Study questions: a three-letter-code tour of a minibinder for a RelE/ParE toxin

The target is a type II toxin-antitoxin system RelE/ParE family toxin from the Rhizobium/Agrobacterium group.

Target sequence: MKLRISPAAAAYIRAERAYLARLDKRAAASMIQQMRRTMEMLLQFPDAGKALEMPAGARRFSTAPYVLDYDVTDGILEILIIRHARQLDPNMVCDVEDSFEDD

Starting binder sequence, the first baseline: SAEELLQKAGKAVGKASSKMDEKDAAILNNFFMDFLNNYKKMSIDQAKKLVKDFAKKMSPENLQKFLDAAQLLLDFLKEYKKQ

Predicted complex (target, then binder):
């Protein structure tokens, strides 16, 4: 199976890397490694993502704080869109769970 | 075979996460990624500890779905270690 990264997903990775590198170079390197390992995993386990209705045939793999939408067609795994998921970010979700860390 | 168990586990992760909210699906997915990145150097006991650590983060309604998928990965690791 071959990997293809859409222009939109590639642009997202470049922008996120640049943003993180301004804050902490290790965070940028960690994000790049996370993206690489996720794409390698999806090549081996294309069914690990949740099937989407729209677009038909697309799947979603959520790995905090990122969400990757991809499809598999004719032996090609294409990463369609990558986004930061505000709902997976602990600082953007209600602070209730962070306030109760006595477990 | 170990490879067949691992492929079965990957499909089970997708099925389980589809029945979870996005937060819990991400917990399961992060566990799967962590396991895949480290299993070659993990003992069975270390893998069980990893399962326990991620299970603590899981909502009660999704805990059993998480544990069912995790068991397949533990079965894979047991088979992998026989080689």
């Amino acid at each position: 199976m071959k990997l293809r990264i859409s222009p939109a997903a590639a642009a997202y990775i470049r922008a996120e890397r640049a943003y993180l590198a301004r804050l902490d170079k290790r965070a940028a390197a960690s994000m790049i490694q996370q993206m690489r390992r996720t794409m390698e995993m999806l090549l081996q386990f294309p069914d690990a993502g949740k099937a989407l209705e729209m677009p038909a045939g697309a799947r979603r793999f959520s790995t905090a704080p990122y969400v990757l939408d991809y499809d598999v067609t004719d032996g090609i795994l294409e990463i369609l869109i990558i986004r930061h998921a505000r709902q997976l970010d602990p600082n953007m979700v209600c602070d209730v769970e962070d306030s109760f860390e006595d477990d | 075979s170990a490879e067949e168990l691992l492929q079965k586990a990957g499909k089970a992760v997708g099925k389980a996460s589809s029945k979870m909210d996005e937060k819990d699906a991400a917990i399961l997915n992060n566990f799967f990624m962590d396991f895949l990145n480290n299993y070659k150097k993990m003992s069975i006991d270390q893998a069980k500890k990893l399962v326990k650590d991620f299970a603590k983060k899981m909502s009660p309604e999704n805990l059993q779905k998480f544990l069912d998928a995790a068991q397949l990965l533990l079965d894979f690791l047991k088979e992998y270690k026989k080689q």

All structures and binding outcomes here are computed from predicted interfaces; none has been measured in a laboratory.

1. Binder Lys56, on helix 3, makes no lasting contact with the target. What does the edit K56G do? Result: Computed binding goes up, and K56G joins the baseline. Gly56 makes no lasting target contact either, so the contacts do not explain the gain.

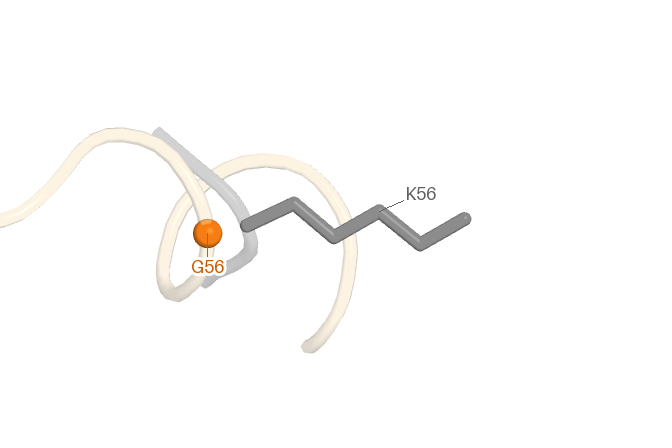
Close-up of K56G, old side chain gray and new one orange; no target residue is close enough to be drawn. These views use one predicted model apiece and draw its polar contacts as dashes; a bond that most other predictions lack is treated as absent in the text.

2. Round 2 tests L6M/F32I/N37Q. Binder Leu6 packs against target Phe45, binder Phe32 against target Met41, Phe45 and Ala48, and binder Asn37 only grazes target Arg37. Does the trio help? Result: The variant is expected to be a much weaker binder, and the baseline stays. The model finds no trustworthy placement for it, so no new contacts can be read. Losing the aromatic ring at 32 may contribute, but the edits are not separated.

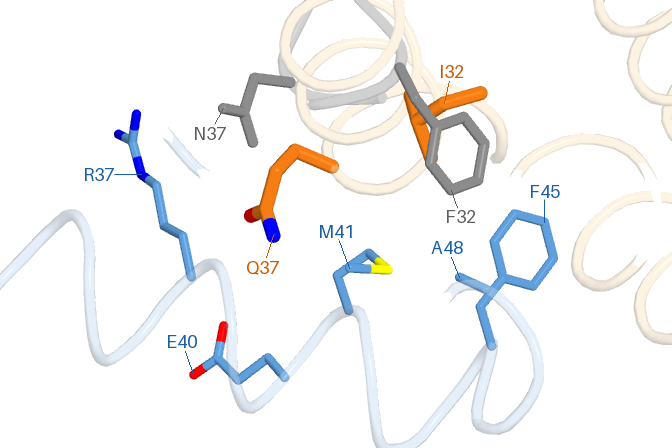
Close-up of F32I and N37Q, with target Arg37, Glu40, Met41, Phe45 and Ala48.

3. Binder Ile27 is on helix 2 but has no lasting contact with the target. What follows from I27V alone? Result: The variant scores about level with the baseline, which is kept. Val27 also makes no lasting target contact, and the swap merely trades one hydrophobic side chain for a slightly smaller one.

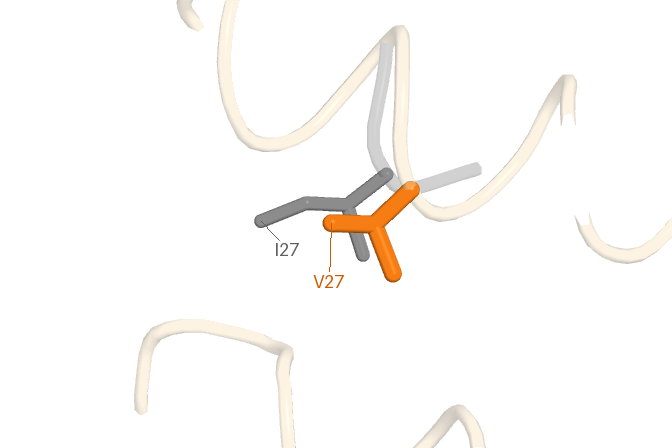
Close-up of I27V; no target residue is close enough to be drawn.

4. F32M/M33A/L36V changes three neighbors on helix 2. Phe32 packs on target Met41, Phe45 and Ala48; Met33 on target Arg37, Thr38, Met41 and Phe61; Leu36 on target Phe45. Can other hydrophobic residues stand in? Result: The modelled interaction gets far weaker, and the baseline is unchanged. No reliable pose emerges. Ala33 and Val36 are smaller than what they replace, which probably leaves less surface to pack, though no one edit can be blamed.

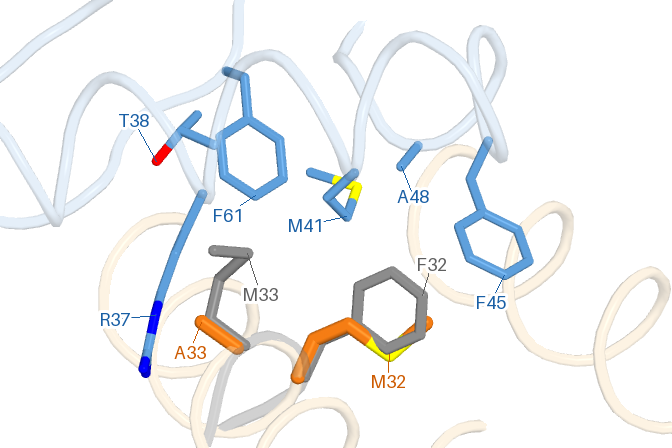
Close-up of M33A and F32M, laid onto the earlier design's pose, with target Arg37, Thr38, Met41, Phe45, Ala48 and Phe61.

5. Next comes L6Y/G10E/F32M. Leu6 packs on target Phe45, Gly10 lies at the fringe of target Phe45, Asp47 and Ala48, and Phe32 fills in against target Met41, Phe45 and Ala48. How does the variant compare? Result: It scores far below the baseline, which remains in place. Its binding position is too uncertain to interpret. One possible factor is Glu10, which would bring a negative charge near the target's own acidic Asp47.

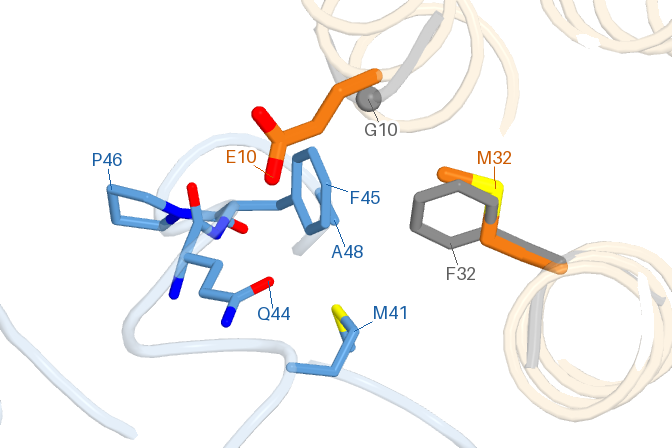
Close-up of F32M and G10E, laid onto the earlier design's pose, with target Met41, Gln44, Phe45, Pro46 and Ala48.

6. In A26D/F32V/N37H, Ala26 starts out packed on target Ser62 and Leu88, Phe32 on target Met41, Phe45 and Ala48, and Asn37 just brushes target Arg37. Better or worse? Result: Computed binding goes down sharply; the baseline holds. The new contacts cannot be read with confidence. Asp26 would set a charge beside hydrophobic Leu88, a plausible cost, but it arrives with two other edits.

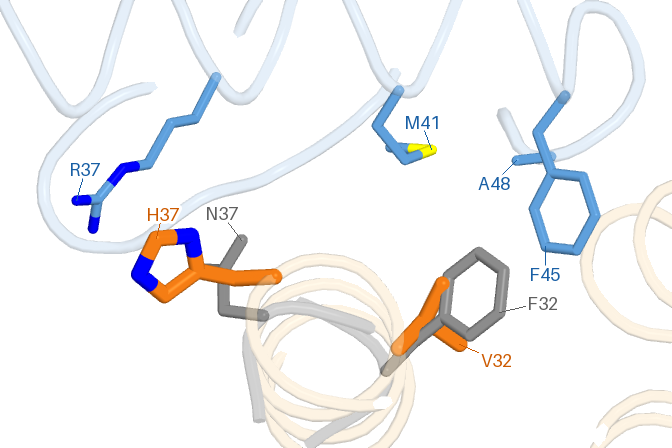
Close-up of F32V and N37H, with target Arg37, Met41, Phe45 and Ala48.

7. V13A/E22Y/F32N touches two helices. Val13 skims target Ala48. Glu22 hydrogen-bonds to target Ser62 and Gln87, forms a salt bridge with target Arg83 and packs on Leu88. Phe32 packs on target Met41, Phe45 and Ala48. What happens? Result: The variant is inferior by the score, by a wide margin, and is set aside. The model offers no dependable pose. Tyr22 lacks the negative charge that paired with Arg83, which may matter here, alongside the other changes.

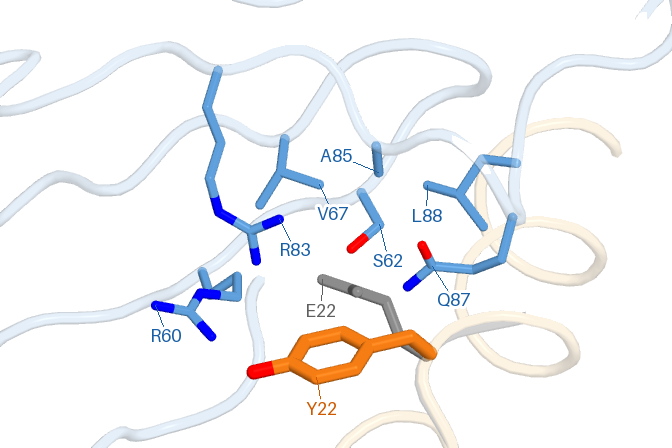
Close-up of E22Y, laid onto the earlier design's pose, with target Arg60, Ser62, Val67, Arg83, Ala85, Gln87 and Leu88.

8. Round 8 makes G14H/E22K/A26S. Gly14 runs close by target Asp47, Ala48, Gly49 and Lys50; Glu22 has the Ser62, Gln87, Arg83 and Leu88 contacts just described; Ala26 packs on target Ser62 and Leu88. Is this an improvement? Result: It is expected to be a far weaker binder, so the baseline carries on. No contacts can be assigned with confidence. Lys22 reverses the charge facing target Arg83, and like charges repel; that is a likely contributor, not an isolated cause.

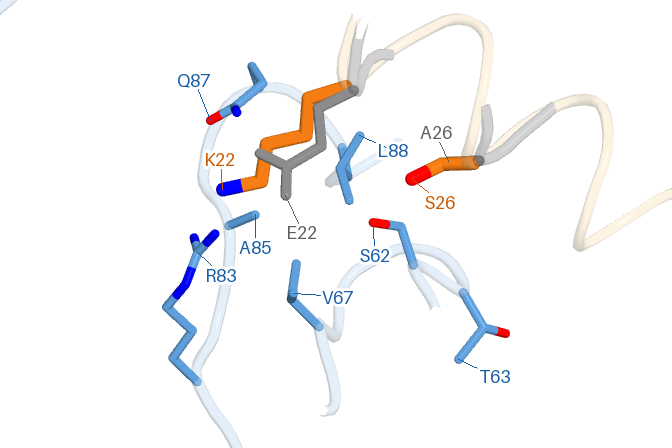
Close-up of E22K and A26S, laid onto the earlier design's pose, with target Ser62, Thr63, Val67, Arg83, Ala85, Gln87 and Leu88.

9. With G10L/A26S/M33A, Gly10 begins at the margin of target Phe45, Asp47 and Ala48, Ala26 against target Ser62 and Leu88, and Met33 against target Arg37, Thr38, Met41 and Phe61. What is the effect? Result: The modelled interaction weakens greatly, and the baseline stands. Where the variant would sit is unclear. Ala33 is much shorter than Met33, so lost packing is a reasonable suspicion, shared with the other two edits.

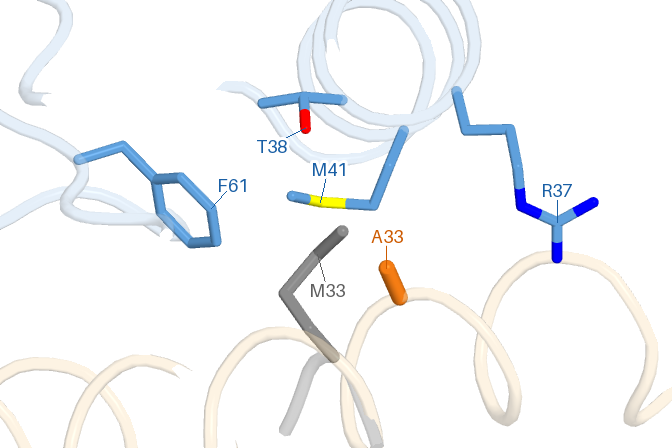
Close-up of M33A, with target Arg37, Thr38, Met41 and Phe61.

10. E22I/N30K/M33S removes Glu22 with its polar, charged and packing contacts, Asn30 with its hydrogen bond to target Thr63, and Met33 with its packing on target Arg37, Thr38, Met41 and Phe61. Does the baseline change? Result: No; the variant scores far below it. The model commits to no pose. Ile22 cannot form a salt bridge with Arg83, which may be part of the loss.

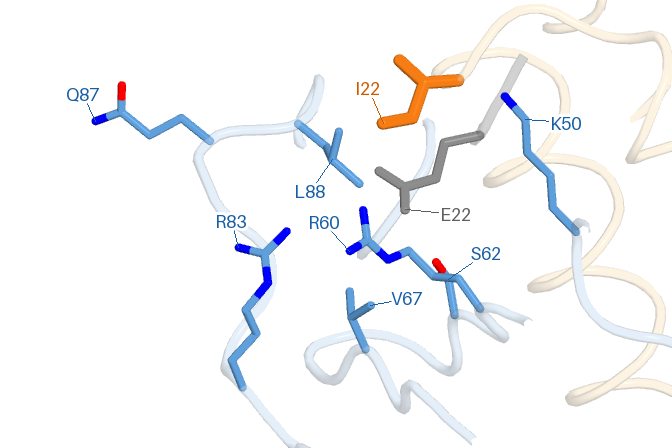
Close-up of E22I, with target Lys50, Arg60, Ser62, Val67, Arg83, Gln87 and Leu88.

11. M33T is tried alone. Met33 packs on target Arg37, Thr38, Met41 and Phe61. Is Thr enough? Result: Computed binding drops steeply, and Met33 stays in the baseline. No credible pose is available for Thr33. As this is the only edit, the loss belongs to it; the likely reason is that Thr is shorter and more polar, offering less hydrophobic surface.

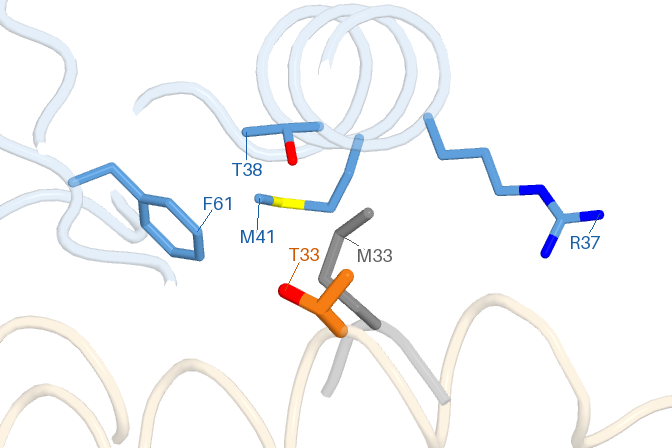
Close-up of M33T, with target Arg37, Thr38, Met41 and Phe61.

12. E22D keeps the acid but shortens it. Glu22 bonds with target Ser62 and Gln87, pairs with Arg83 and packs on Leu88. What does one carbon less do? Result: The variant is superior by the score, by a large margin, and becomes the baseline. Asp22 now forms salt bridges with target Lys50 and Arg60. Nearby, Ser17 packs on Lys50, Ser18 hydrogen-bonds to the backbone of Ala51, and the backbone of Met20 hydrogen-bonds to Lys50. Ala26 loses its packing on Ser62 and Leu88, and Asn30 its bond to Thr63. The shorter acid probably suits this rearranged set of contacts better.

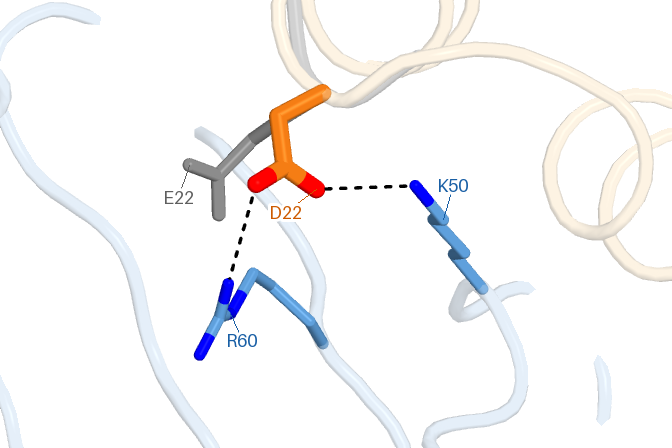
Close-up of E22D, the old binder laid onto the new pose, with target Lys50 and Arg60.

13. I27V/F54Y/D68G edits helices 2, 3 and 4, at residues with no lasting target contact. Does the score move? Result: Barely; the variant is on a par with the baseline, which is retained. None of the three new residues gains a lasting contact, in keeping with the flat outcome.

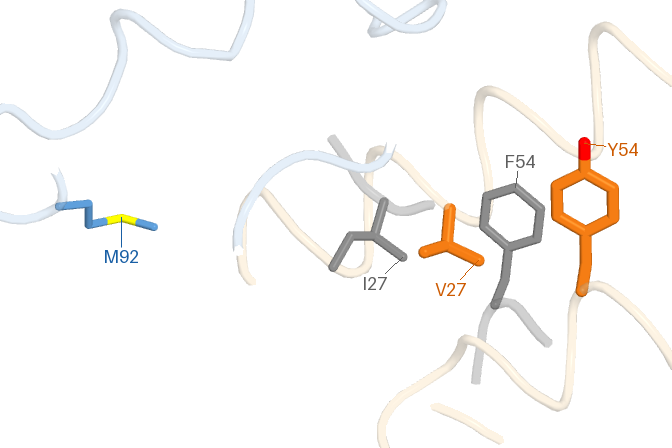
Close-up of I27V and F54Y, with target Met92.

14. I27V/F54Y/M58V repeats two of those edits and replaces D68G with M58V, in a loop. Again, none of the old residues has a lasting target contact. Same answer? Result: This time computed binding goes up, and all three edits enter the baseline. The new side chains make no lasting contacts, so the interface does not explain the gain. Nor does the comparison settle whether M58V helps or D68G had been holding the earlier trio back.

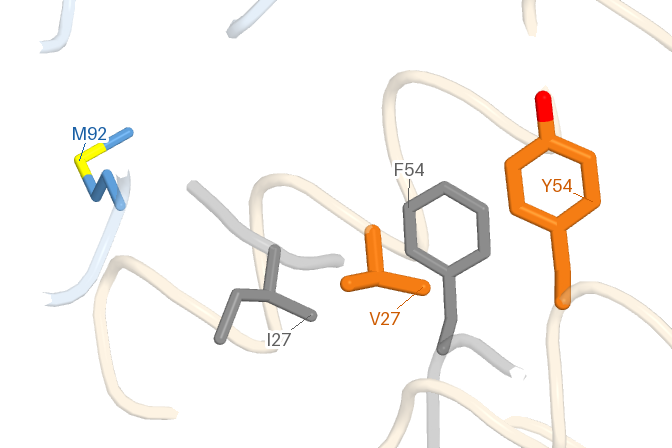
Close-up of I27V and F54Y, with target Met92.

15. G14M/N29L/F32M targets the contact face. Gly14 skirts target Asp47, Ala48, Gly49 and Lys50. Asn29 packs on target Phe61 and Ser62 and hydrogen-bonds to the backbone of Ser62. Phe32 packs on target Met41, Phe45, Ala48 and Phe61. What is the outcome? Result: The variant is predicted to bind much more weakly, and the baseline is kept. No pose can be trusted. Leu29 cannot make the side-chain hydrogen bond that Asn29 makes, one probable cost among three edits.

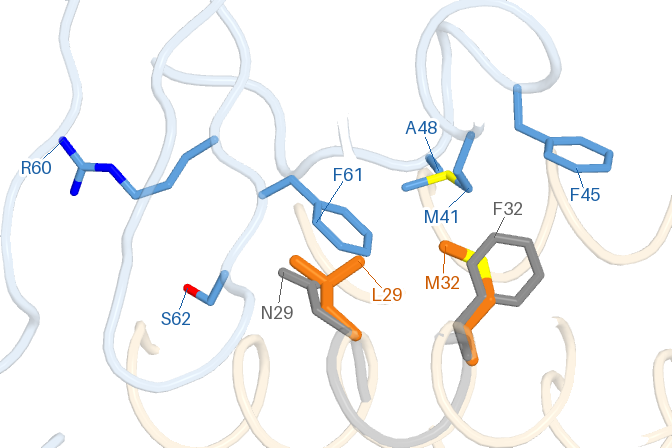
Close-up of N29L and F32M, laid onto the earlier design's pose, with target Met41, Phe45, Ala48, Arg60, Phe61 and Ser62.

16. K11L/S18W/A26L enlarges or greases three positions. Lys11 only just reaches target Asp47, Ser18 hydrogen-bonds to the backbone of target Ala51, and Ala26 lightly meets target Ser62. Does more hydrophobic bulk pay? Result: The modelled interaction becomes far weaker, leaving the baseline as it was. The variant's contacts stay unresolved. Trp18 is far bulkier than Ser18 and may not fit where Ser does, but the edits come as a group.

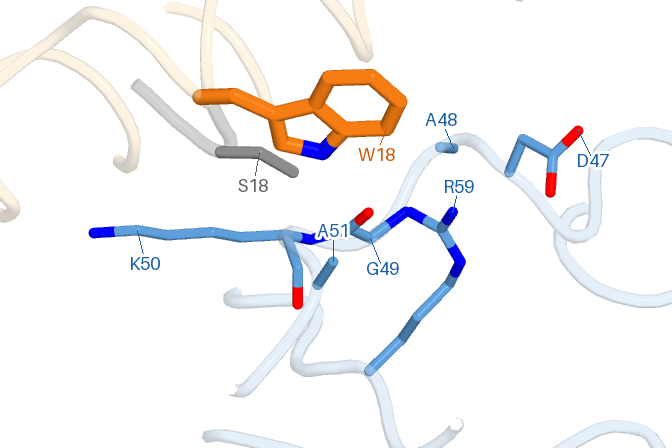
Close-up of S18W, with target Asp47, Ala48, Gly49, Lys50, Ala51 and Arg59.

17. D34A/K52D/K78E alters charge on helices 2, 3 and 4, at residues without lasting target contact. Can such edits matter? Result: The variant scores above the baseline and replaces it, with all three edits carried forward. The new residues still make no lasting contact, but binder Asn38 and Met42 now pack on target Phe100. That packing may account for some of the gain; which edit brings it about is unknown.

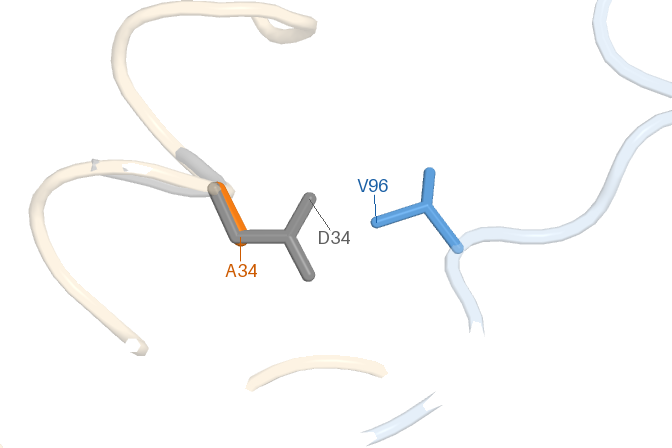
Close-up of D34A, the old binder laid onto the new pose, with target Val96.

18. G14I/N30L/K41H returns to the interface. Gly14 passes near target Asp47, Ala48, Gly49 and Lys50; Asn30 hydrogen-bonds to the backbone of target Ala64 and packs on Val93; Lys41 comes marginally close to target Phe100, Glu101 and Asp102. Does the trio beat the baseline? Result: It falls far short, and the baseline survives. The model gives no firm pose. Leu30 cannot replace the side-chain hydrogen bond of Asn30, a likely but unisolated factor.

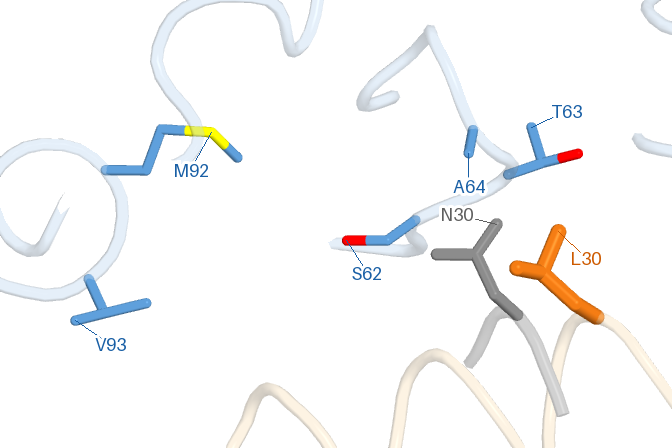
Close-up of N30L, with target Ser62, Thr63, Ala64, Met92 and Val93.

The best design overall is the baseline set in round 17, predicted to be a far stronger binder than the start. It carries K56G, E22D, I27V, F54Y, M58V, D34A, K52D and K78E.

Final binder sequence: SAEELLQKAGKAVGKASSKMDDKDAAVLNNFFMAFLNNYKKMSIDQAKKLVDDYAGKVSPENLQKFLDAAQLLLDFLEEYKKQ

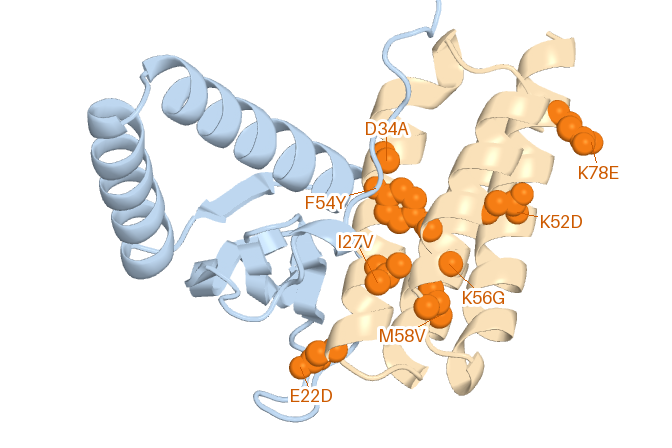
The whole final complex, target pale blue and binder pale orange, with side chains that differ from the start as orange spheres.

What does this target want from a binder? The predictions favor a hydrophobic core on helices 1 and 2: Leu6, Phe32, Met33 and Leu36, set against target Met41, Phe45 and Phe61. Met33 has the clearest support, since Thr alone is costly there. At 32, Ile, Met, Val and Asn all appear in losing groups, which hints at a need for an aromatic ring without proving it.

Position 22 favors a short acid, Asp, facing target Lys50 and Arg60. Glu is predicted to be weaker, and Tyr, Lys and Ile appear only in losing groups. Asn29 and Asn30 favor side chains that can hydrogen-bond to the target's backbone. Small residues look prudent at Gly10, Gly14, Ser18 and Ala26, though every replacement there was tested in company.

Away from the direct contacts, K56G helps alone and I27V alone is neutral, so distant positions deserve testing too, even when the contacts cannot explain the result. What the predictions advise against is trimming Met33, and, more tentatively, losing the ring at 32 or the acid at 22.